An exposed β-strand edge beside a partly nonpolar helix poses a double chemical problem: a binder must satisfy a row of backbone hydrogen-bonding groups while fitting side chains against the surface next to them. The target here, an Lrp/AsnC family transcriptional regulator from Butyricicoccus, presents such a site. All structures and binding effects described here are inferred by computation, not observed in experiments.

Target sequence: GFLMHRILQLLEQDARITPARIAKMLGMTEQEVKDSIRKYEQDDVILGYKAIVDWGKIKRDNVTALIEVRVRPQTGAGFDELAQRIYNHKQVVDMYLMSGSFDFTIIVNGRSLQEVSRFVSENLAPMENIISTSTHFVLKTYKNAGIAFNPIDEREDFRND

Starting minibinder: DIEEEARRKARELLEAGDPNFELRFESPRGKTFTVSGRAEGENAEERAEAFVEFLLRLYRAFQ

This is the structural model for those sequences.
């Protein structure tokens, strides 16, 4: 049967892995791998590819905030419609419907605190179905999408080779 | 005056040595907004002012 979606697992670990290398690892032809990847993309199983960038390392301003949102009671379709209105803003990089005491968690990125402030004050808070927001600025990112921002340096002075 | 109150609270937190800020605004129509962050080190006052300005921006949007 299928290799239990092993191509997806390999791509999720390293999106730059080549079809040739996948083919060698899985005992497939390179063409079979390419066709499988294209089908995953066409079927929206693979939704996209993105680099994970630490903008702080190149001294470019980047501000991240976690926003907790409470909304008026909604049906499931109502939540989906409200979510779409929110995540279509370019500043939104993650959005989740939550269990518990608030309804959405929204992660936003901007070039400045002022940019995040404008998004919340102009685009989010005025929406009539939103009854509260709580904005928490991220002080430091340790890990995102499975990628550590400052992995342990194996060349530390105390290393015993 | 909400501006003065927000600035006074930020000053009190800085003077008490607590670097964590949580500023809250309730609009006339009952919406609530909270902004939280951390202001410590040599830029503590500048960061605290930035958080106060965030809260004021929310306040001005709901006048």
């Amino acid at each position: 049967g299928f290799l239990m979606h092993r191509i997806l697992q390999l791509l999720e670990q390293d999106a730059r892995i080549t079809p040739a290398r996948i083919a060698k690892m899985l005992g497939m032809t390179e063409q079979e791998v390419k066709d499988s990847i294209r089908k995953y993309e066409q079927d929206d199983v693979i939704l996209g590819y993105k680099a994970i960038v630490d903008w702080g390392k190149i001294k470019r301003d980047n501000v991240t905030a976690l926003i907790e949102v409470r909304v008026r009671p909604q049906t499931g379709a109502g939540f989906d419609e409200l979510a779409q209105r929110i995540y279509n803003h370019k500043q939104v990089v993650d959005m989740y419907l939550m269990s518990g005491s608030f309804d959405f968690t929204i992660i936003v990125n901007g070039r400045s605190l002022q940019e995040v402030s404008r998004f919340v004050s102009e685009n989010l808070a005025p929406m009539e179905n939103i009854i509260s927001t709580s904005t928490h600025f991220v002080l430091k990112t340790y890990k995102n999408a499975g990628i550590a921002f400052n992995p342990i340096d194996e060349r530390e002075d105390f290393r015993n080779d | 005056d909400i501006e003065e109150e927000a600035r006074r609270k930020a000053r009190e937190l800085l003077e008490a040595g607590d670097p964590n800020f949580e500023l809250r605004f309730e609009s006339p129509r009952g919406k609530t907004f909270t902004v939280s962050g951390r202001a410590e080190g040599e830029n503590a006052e500048e960061r605290a002012e930035a958080f106060v300005e965030f809260l004021l921006r929310l306040y001005r949007a709901f006048q």

In the 63-residue starting design, the binder's second strand uses T32, T34 and S36 to pair with the target backbone from I131 to F137. Its second helix lays A50, F51, F54, R57, L58 and F62 along the target surface from L113 to P126. Every substitution is in the binder, and each variant is made from and compared with the current lead, initially this design.

What happens with V35Q and F51K together?

Result: The pair is predicted to impair binding severely. Binder V35 and F51 both rest against target F137, and F51 also meets L113. The variant has no reliable bound model. Polar and charged groups probably suit this nonpolar patch poorly, though neither substitution is isolated.

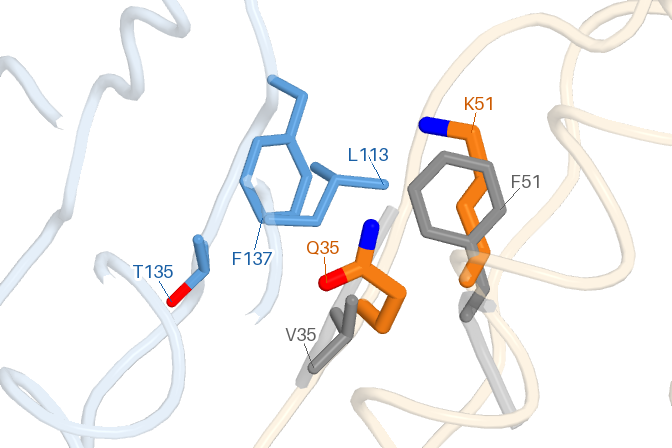
V35Q and F51K near target L113, T135 and F137, with old side chains gray, new ones orange and target residues blue. Here and below, any dashes link polar atoms that lie close in one sampled model; the text follows the consensus of the predictions, so the two can differ.

How does F54M fare?

Result: It scores below the current lead. Binder F54 bridges the target's helix and strand, touching S117, V120, T135 and F137. The methionine variant cannot be placed with confidence, suggesting that a flexible nonpolar chain is a poor replacement for the broad, rigid ring.

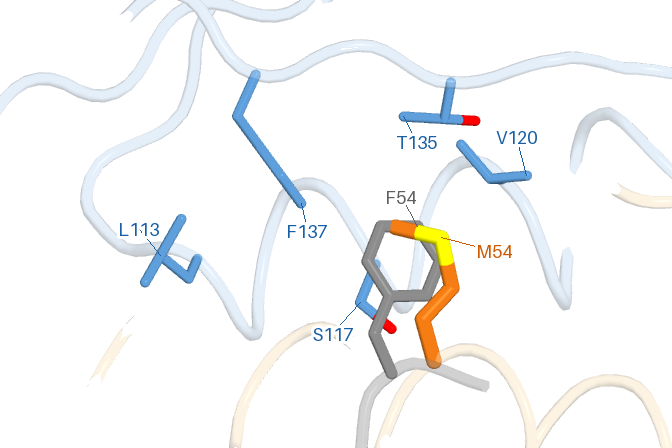
F54M among target L113, S117, V120, T135 and F137.

What is the effect of F33Q?

Result: The substitution is predicted to be deleterious. F33 projects from the binder's pairing strand onto target A125, whereas glutamine leaves the binding mode uncertain. An amide may gain too little against alanine's methyl group to repay leaving water.

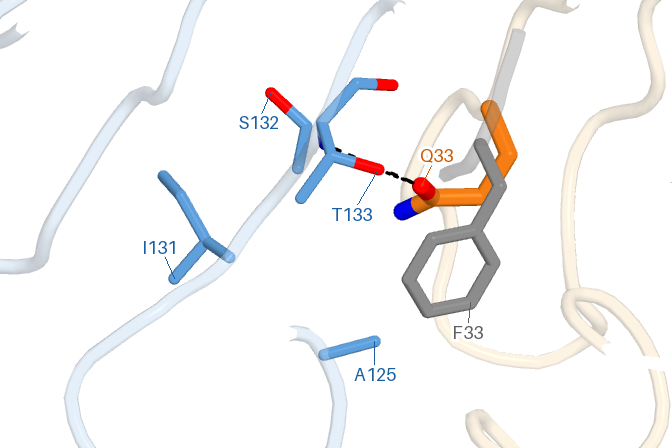
F33Q beside target A125, I131, S132 and T133.

What follows from combining A50G and F54I?

Result: This variant scores far below the current lead. Binder A50 originally touches target L113, near the patch covered by binder F54, and no dependable complex emerges after the change. Glycine may loosen the helix, while β-branched isoleucine lacks the ring's reach; either could contribute.

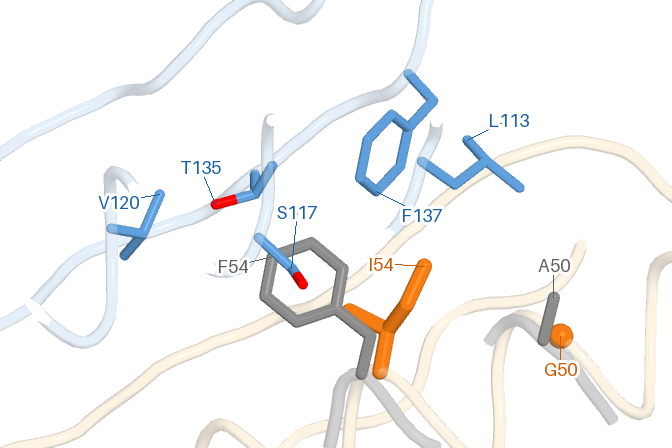
A50G and F54I with target L113, S117, V120, T135 and F137.

How do T34L and R57Y affect the design?

Result: Together they are predicted to impair binding. Binder T34 pairs with the backbone of target T133 and T135 and touches S134, while binder R57 hydrogen-bonds to target S117 and touches S121. The new contacts are unresolved. Losing threonine's preference for strands is one possible cost, and fitting a ring at position 57 is another.

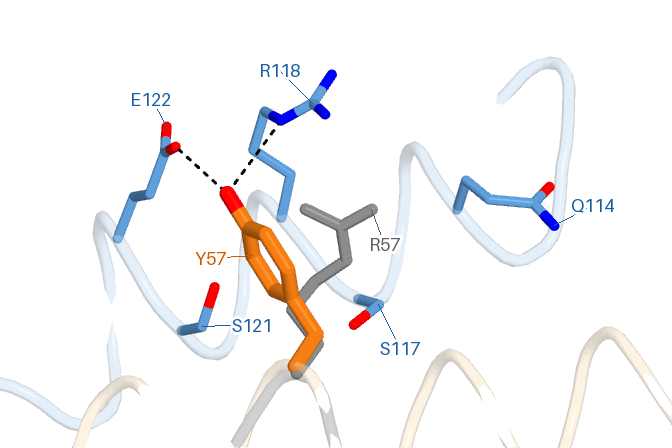
R57Y near target Q114, S117, R118, S121 and E122.

Where does a variant with R38L and L58F stand?

Result: It scores below the current lead. Binder R38 lies against target L139, and binder L58 against V120 and S121. Both replacements are hydrophobic, yet the variant finds no convincing placement. Leucine may be too short at 38, or phenylalanine too bulky at 58.

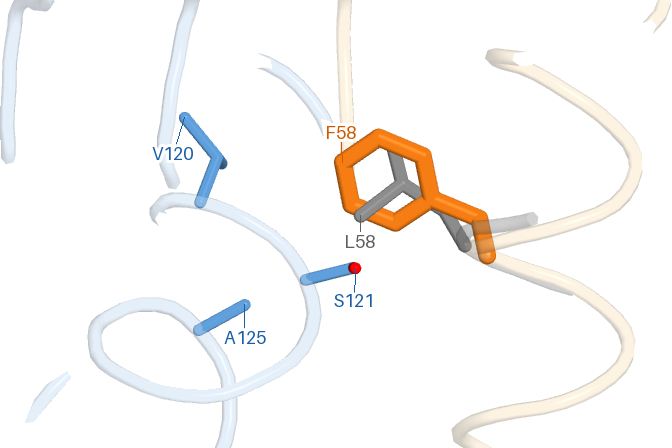
L58F beside target V120, S121 and A125.

What does R57G do?

Result: Glycine here is predicted to be deleterious. It removes the hydrogen bond to target S117, along with a positive charge close to target R118, and the bound arrangement becomes uncertain. Because glycine also tends to destabilize helices, this need not mean that arginine itself is required.

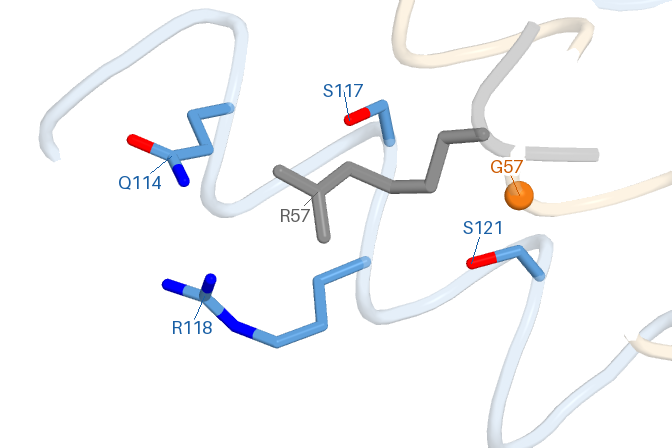
R57G with target Q114, S117, R118 and S121.

How do V35S and R38W perform together?

Result: They are predicted to be strongly deleterious, so the starting design remains the current lead. The original strand residues touch target F137 and L139, respectively; their replacements yield no trustworthy model. Serine gives up valine's nonpolar surface and strand preference, and tryptophan may be hard to accommodate, but their effects cannot be separated.

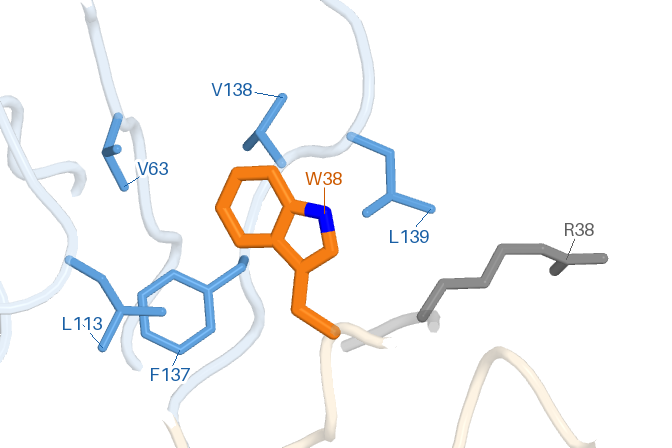
R38W near target V63, L113, F137, V138 and L139.

What comes of S36N with R38Y?

Result: The pair is predicted to improve binding greatly, and both substitutions enter the current lead. Binder S36 paired with the backbone of target T135 and F137 and hydrogen-bonded to H136. N36 keeps the T135 pairing, loses the one with F137, adds hydrogen bonds to S134 and the T135 backbone, and rests against H136. Binder Y38 touches target L139, as arginine did. The amide's ability to both donate and accept may suit this polar stretch, and a ring may cover leucine better, but neither can be credited alone.

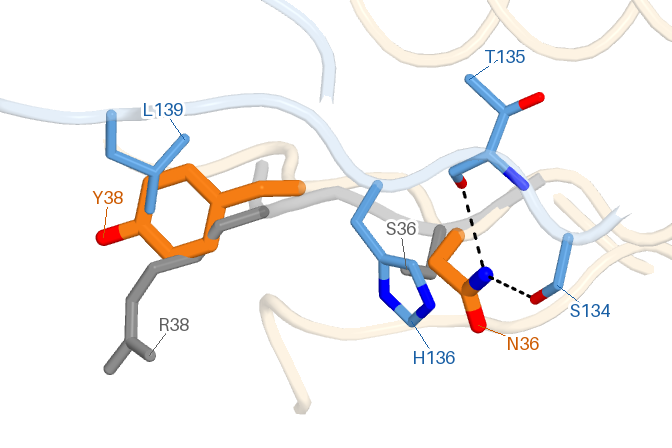
S36N and R38Y along target S134, T135, H136 and L139.

What is the outcome of A50E with R57A?

Result: This variant scores above the current lead and replaces it. Binder A50 only grazed target L113 in the preceding lead; E50 makes fuller contact, and binder F54 now reaches L113 too. A57 gives up arginine's hydrogen bond to target S117 and most of its packing, but also removes a like charge beside R118. Relief of repulsion, better coverage of L113, or both could explain the gain.

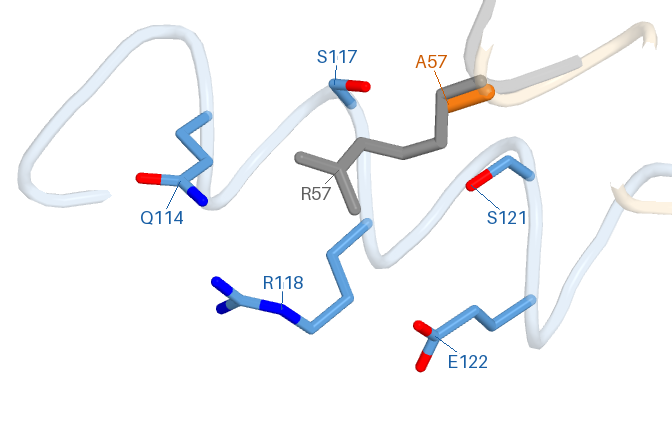
R57A facing target Q114, S117, R118, S121 and E122.

How does the design respond to L58A?

Result: The substitution is predicted to impair binding. Binder L58 sits against target S121, whereas alanine only skims V120, S121 and A125. Binder F54 gains contact with target V116, and binder A61 with S121, but these apparently do not make up for leucine's lost bulk.

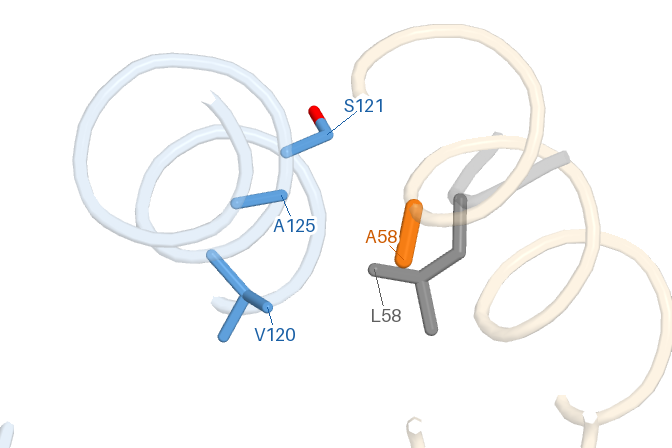
L58A beside target V120, S121 and A125.

What happens when K31W accompanies F51M?

Result: The variant scores far below the current lead. Binder K31 donates hydrogen bonds to the backbone of target A125, M127 and I130 and lies against I131, while binder F51 covers L113 and F137. No reliable complex is obtained. Tryptophan cannot reproduce lysine's cluster of donors and methionine lacks the ring, so either loss may matter.

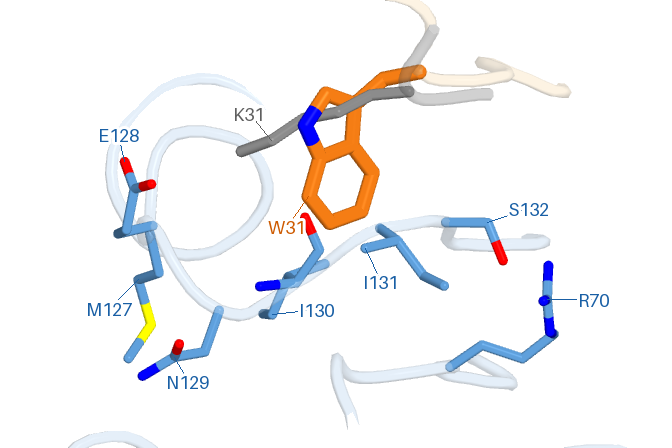
K31W, laid onto the earlier design's pose, near target R70, M127, E128, N129, I130, I131 and S132.

How do T34R and N36Q fare?

Result: The combination is predicted to be deleterious. Binder R34 retains threonine's backbone pairing and its contact with target S134. Q36 still pairs with target T135 and touches H136, and it gains pairing with F137, but asparagine's additional hydrogen bonds to S134 and the T135 backbone disappear. The extra methylene may misplace the amide, although a cost from R34 cannot be excluded.

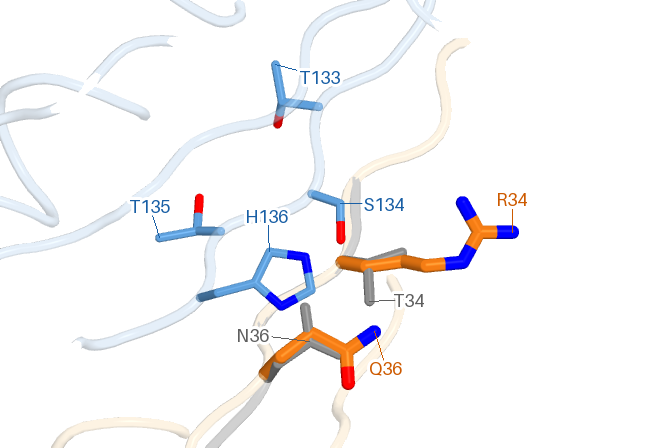
T34R and N36Q along target T133, S134, T135 and H136.

What do F33V and F51Y do together?

Result: They are predicted to impair binding severely. In the current lead, binder F33 contacts target A125 and T133; valine just brushes T133. Y51 keeps the contacts with target L113 and F137. Elsewhere, binder K31 loses its bonds to the A125 and M127 backbone, and binder F54 trades L113 for V116. Despite new contacts from binder A61 and F62, the smaller residue at 33 may unsettle the interface, and tyrosine's hydroxyl may be costly in a nonpolar patch.

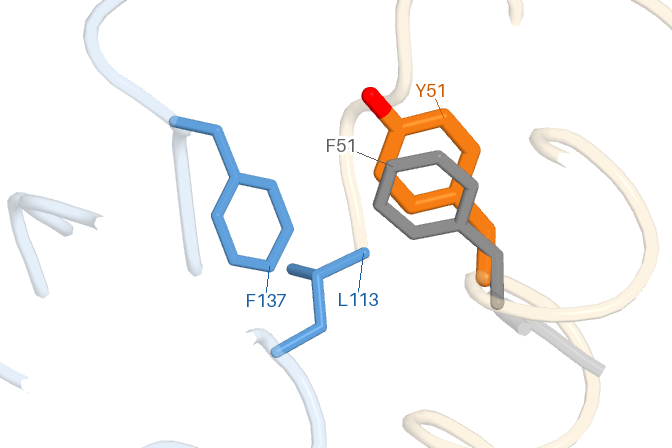
F51Y against target L113 and F137.

Where does the pairing of T32L and F33L stand?

Result: It scores below the current lead. Binder L32 preserves backbone pairing with target I131 and T133, but L33 leaves A125 and scarcely reaches T133. Packing shifts along the binder's helix, with both gains and losses, and binder K31 loses its bond to the A125 backbone. This is consistent with the F33 ring helping to seat its neighbors, though T32L may contribute.

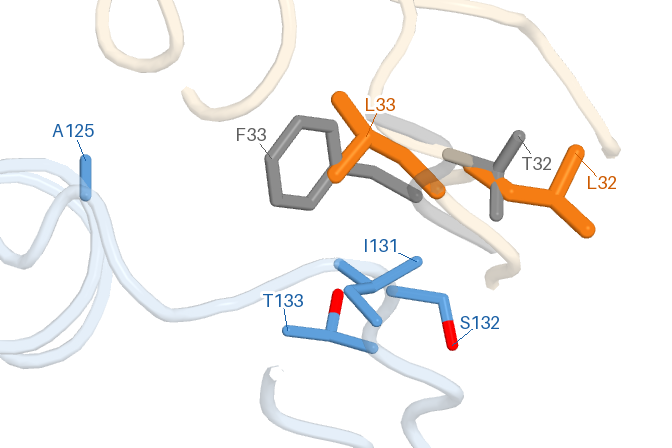
T32L and F33L near target A125, I131, S132 and T133.

What is the effect of F33M with L58A?

Result: This pair is predicted to be deleterious. Binder M33 makes only glancing contact with target T133, as A58 does with V120, S121 and A125. Binder K31 loses its bonds to the A125 and M127 backbone, and gains such as a hydrogen bond from binder T32 to target S132 seem not to compensate. Since L58A alone also scores below the current lead, methionine's share is unclear.

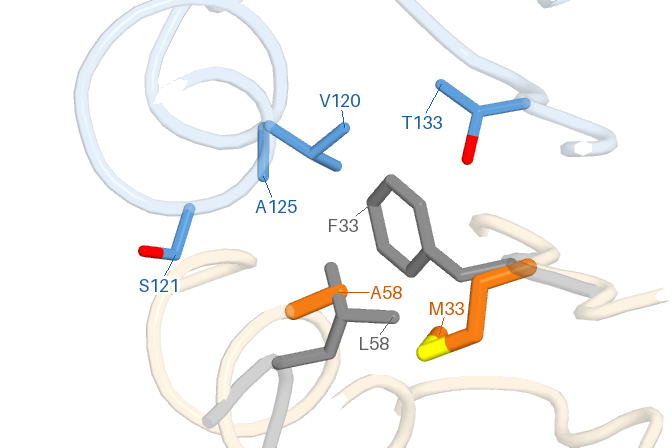
F33M and L58A with target V120, S121, A125 and T133.

How does K31R affect the design?

Result: It is predicted to improve binding and is carried forward. Arginine preserves lysine's hydrogen bonds to the backbone of target A125, M127 and I130 and its contact with I131. Binder R29 gains a salt bridge with target E128, and binder A61 now meets S121. The broad guanidinium group may suit the clustered carbonyls, and the gains apparently outweigh its proximity to positively charged target R72.

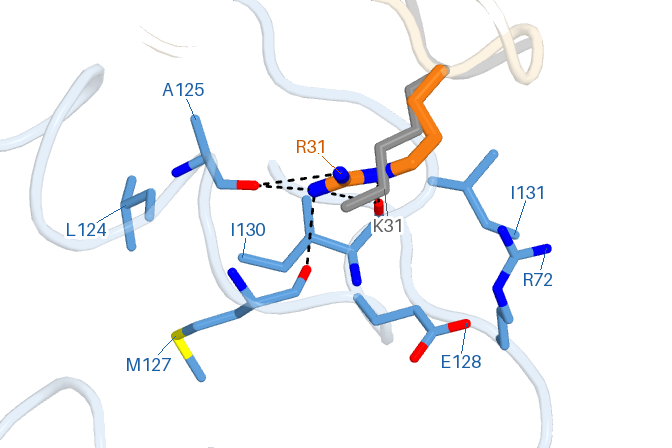
K31R among target R72, L124, A125, M127, E128, I130 and I131.

The best design overall carries K31R, S36N, R38Y, A50E and R57A. It scores far above the starting design, and its interface is predicted with confidence.

Final sequence: DIEEEARRKARELLEAGDPNFELRFESPRGRTFTVNGYAEGENAEERAEEFVEFLLALYRAFQ

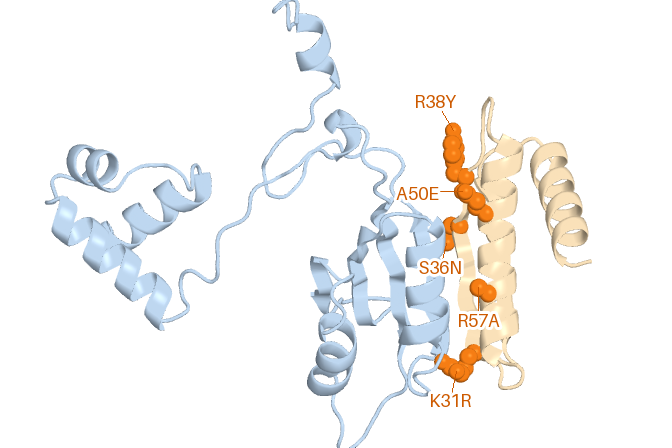
The final complex, with the target pale blue, the binder pale orange and side chains that differ from the start as orange spheres.

For this target, the predictions favor a binder strand that pairs through positions 32, 34 and 36 with target I131, T133 and T135. At binder position 31 they favor a side chain with several hydrogen-bond donors, arginine over lysine, facing the backbone of target A125, M127 and I130, with binder R29 nearby to meet E128. At the strand's other end, they favor the combination of a short amide at 36, beside target S134 and T135, and tyrosine at 38, on L139.

The preferred nonpolar surface keeps phenylalanine at binder positions 33, 51 and 54, covering target A125, L113, V120 and F137, with leucine at 58 against S121. Glutamate at 50 and alanine at 57 are favored as a pair, adding contact with target L113 while removing positive charge near R118. The predictions argue against replacing the phenylalanines, shrinking L58 to alanine, or putting glycine in the contacting helix. Polar replacements for binder V35, tryptophan at 31 or 38, and replacements for T32 or T34 also look unfavorable, although that evidence comes only from paired substitutions.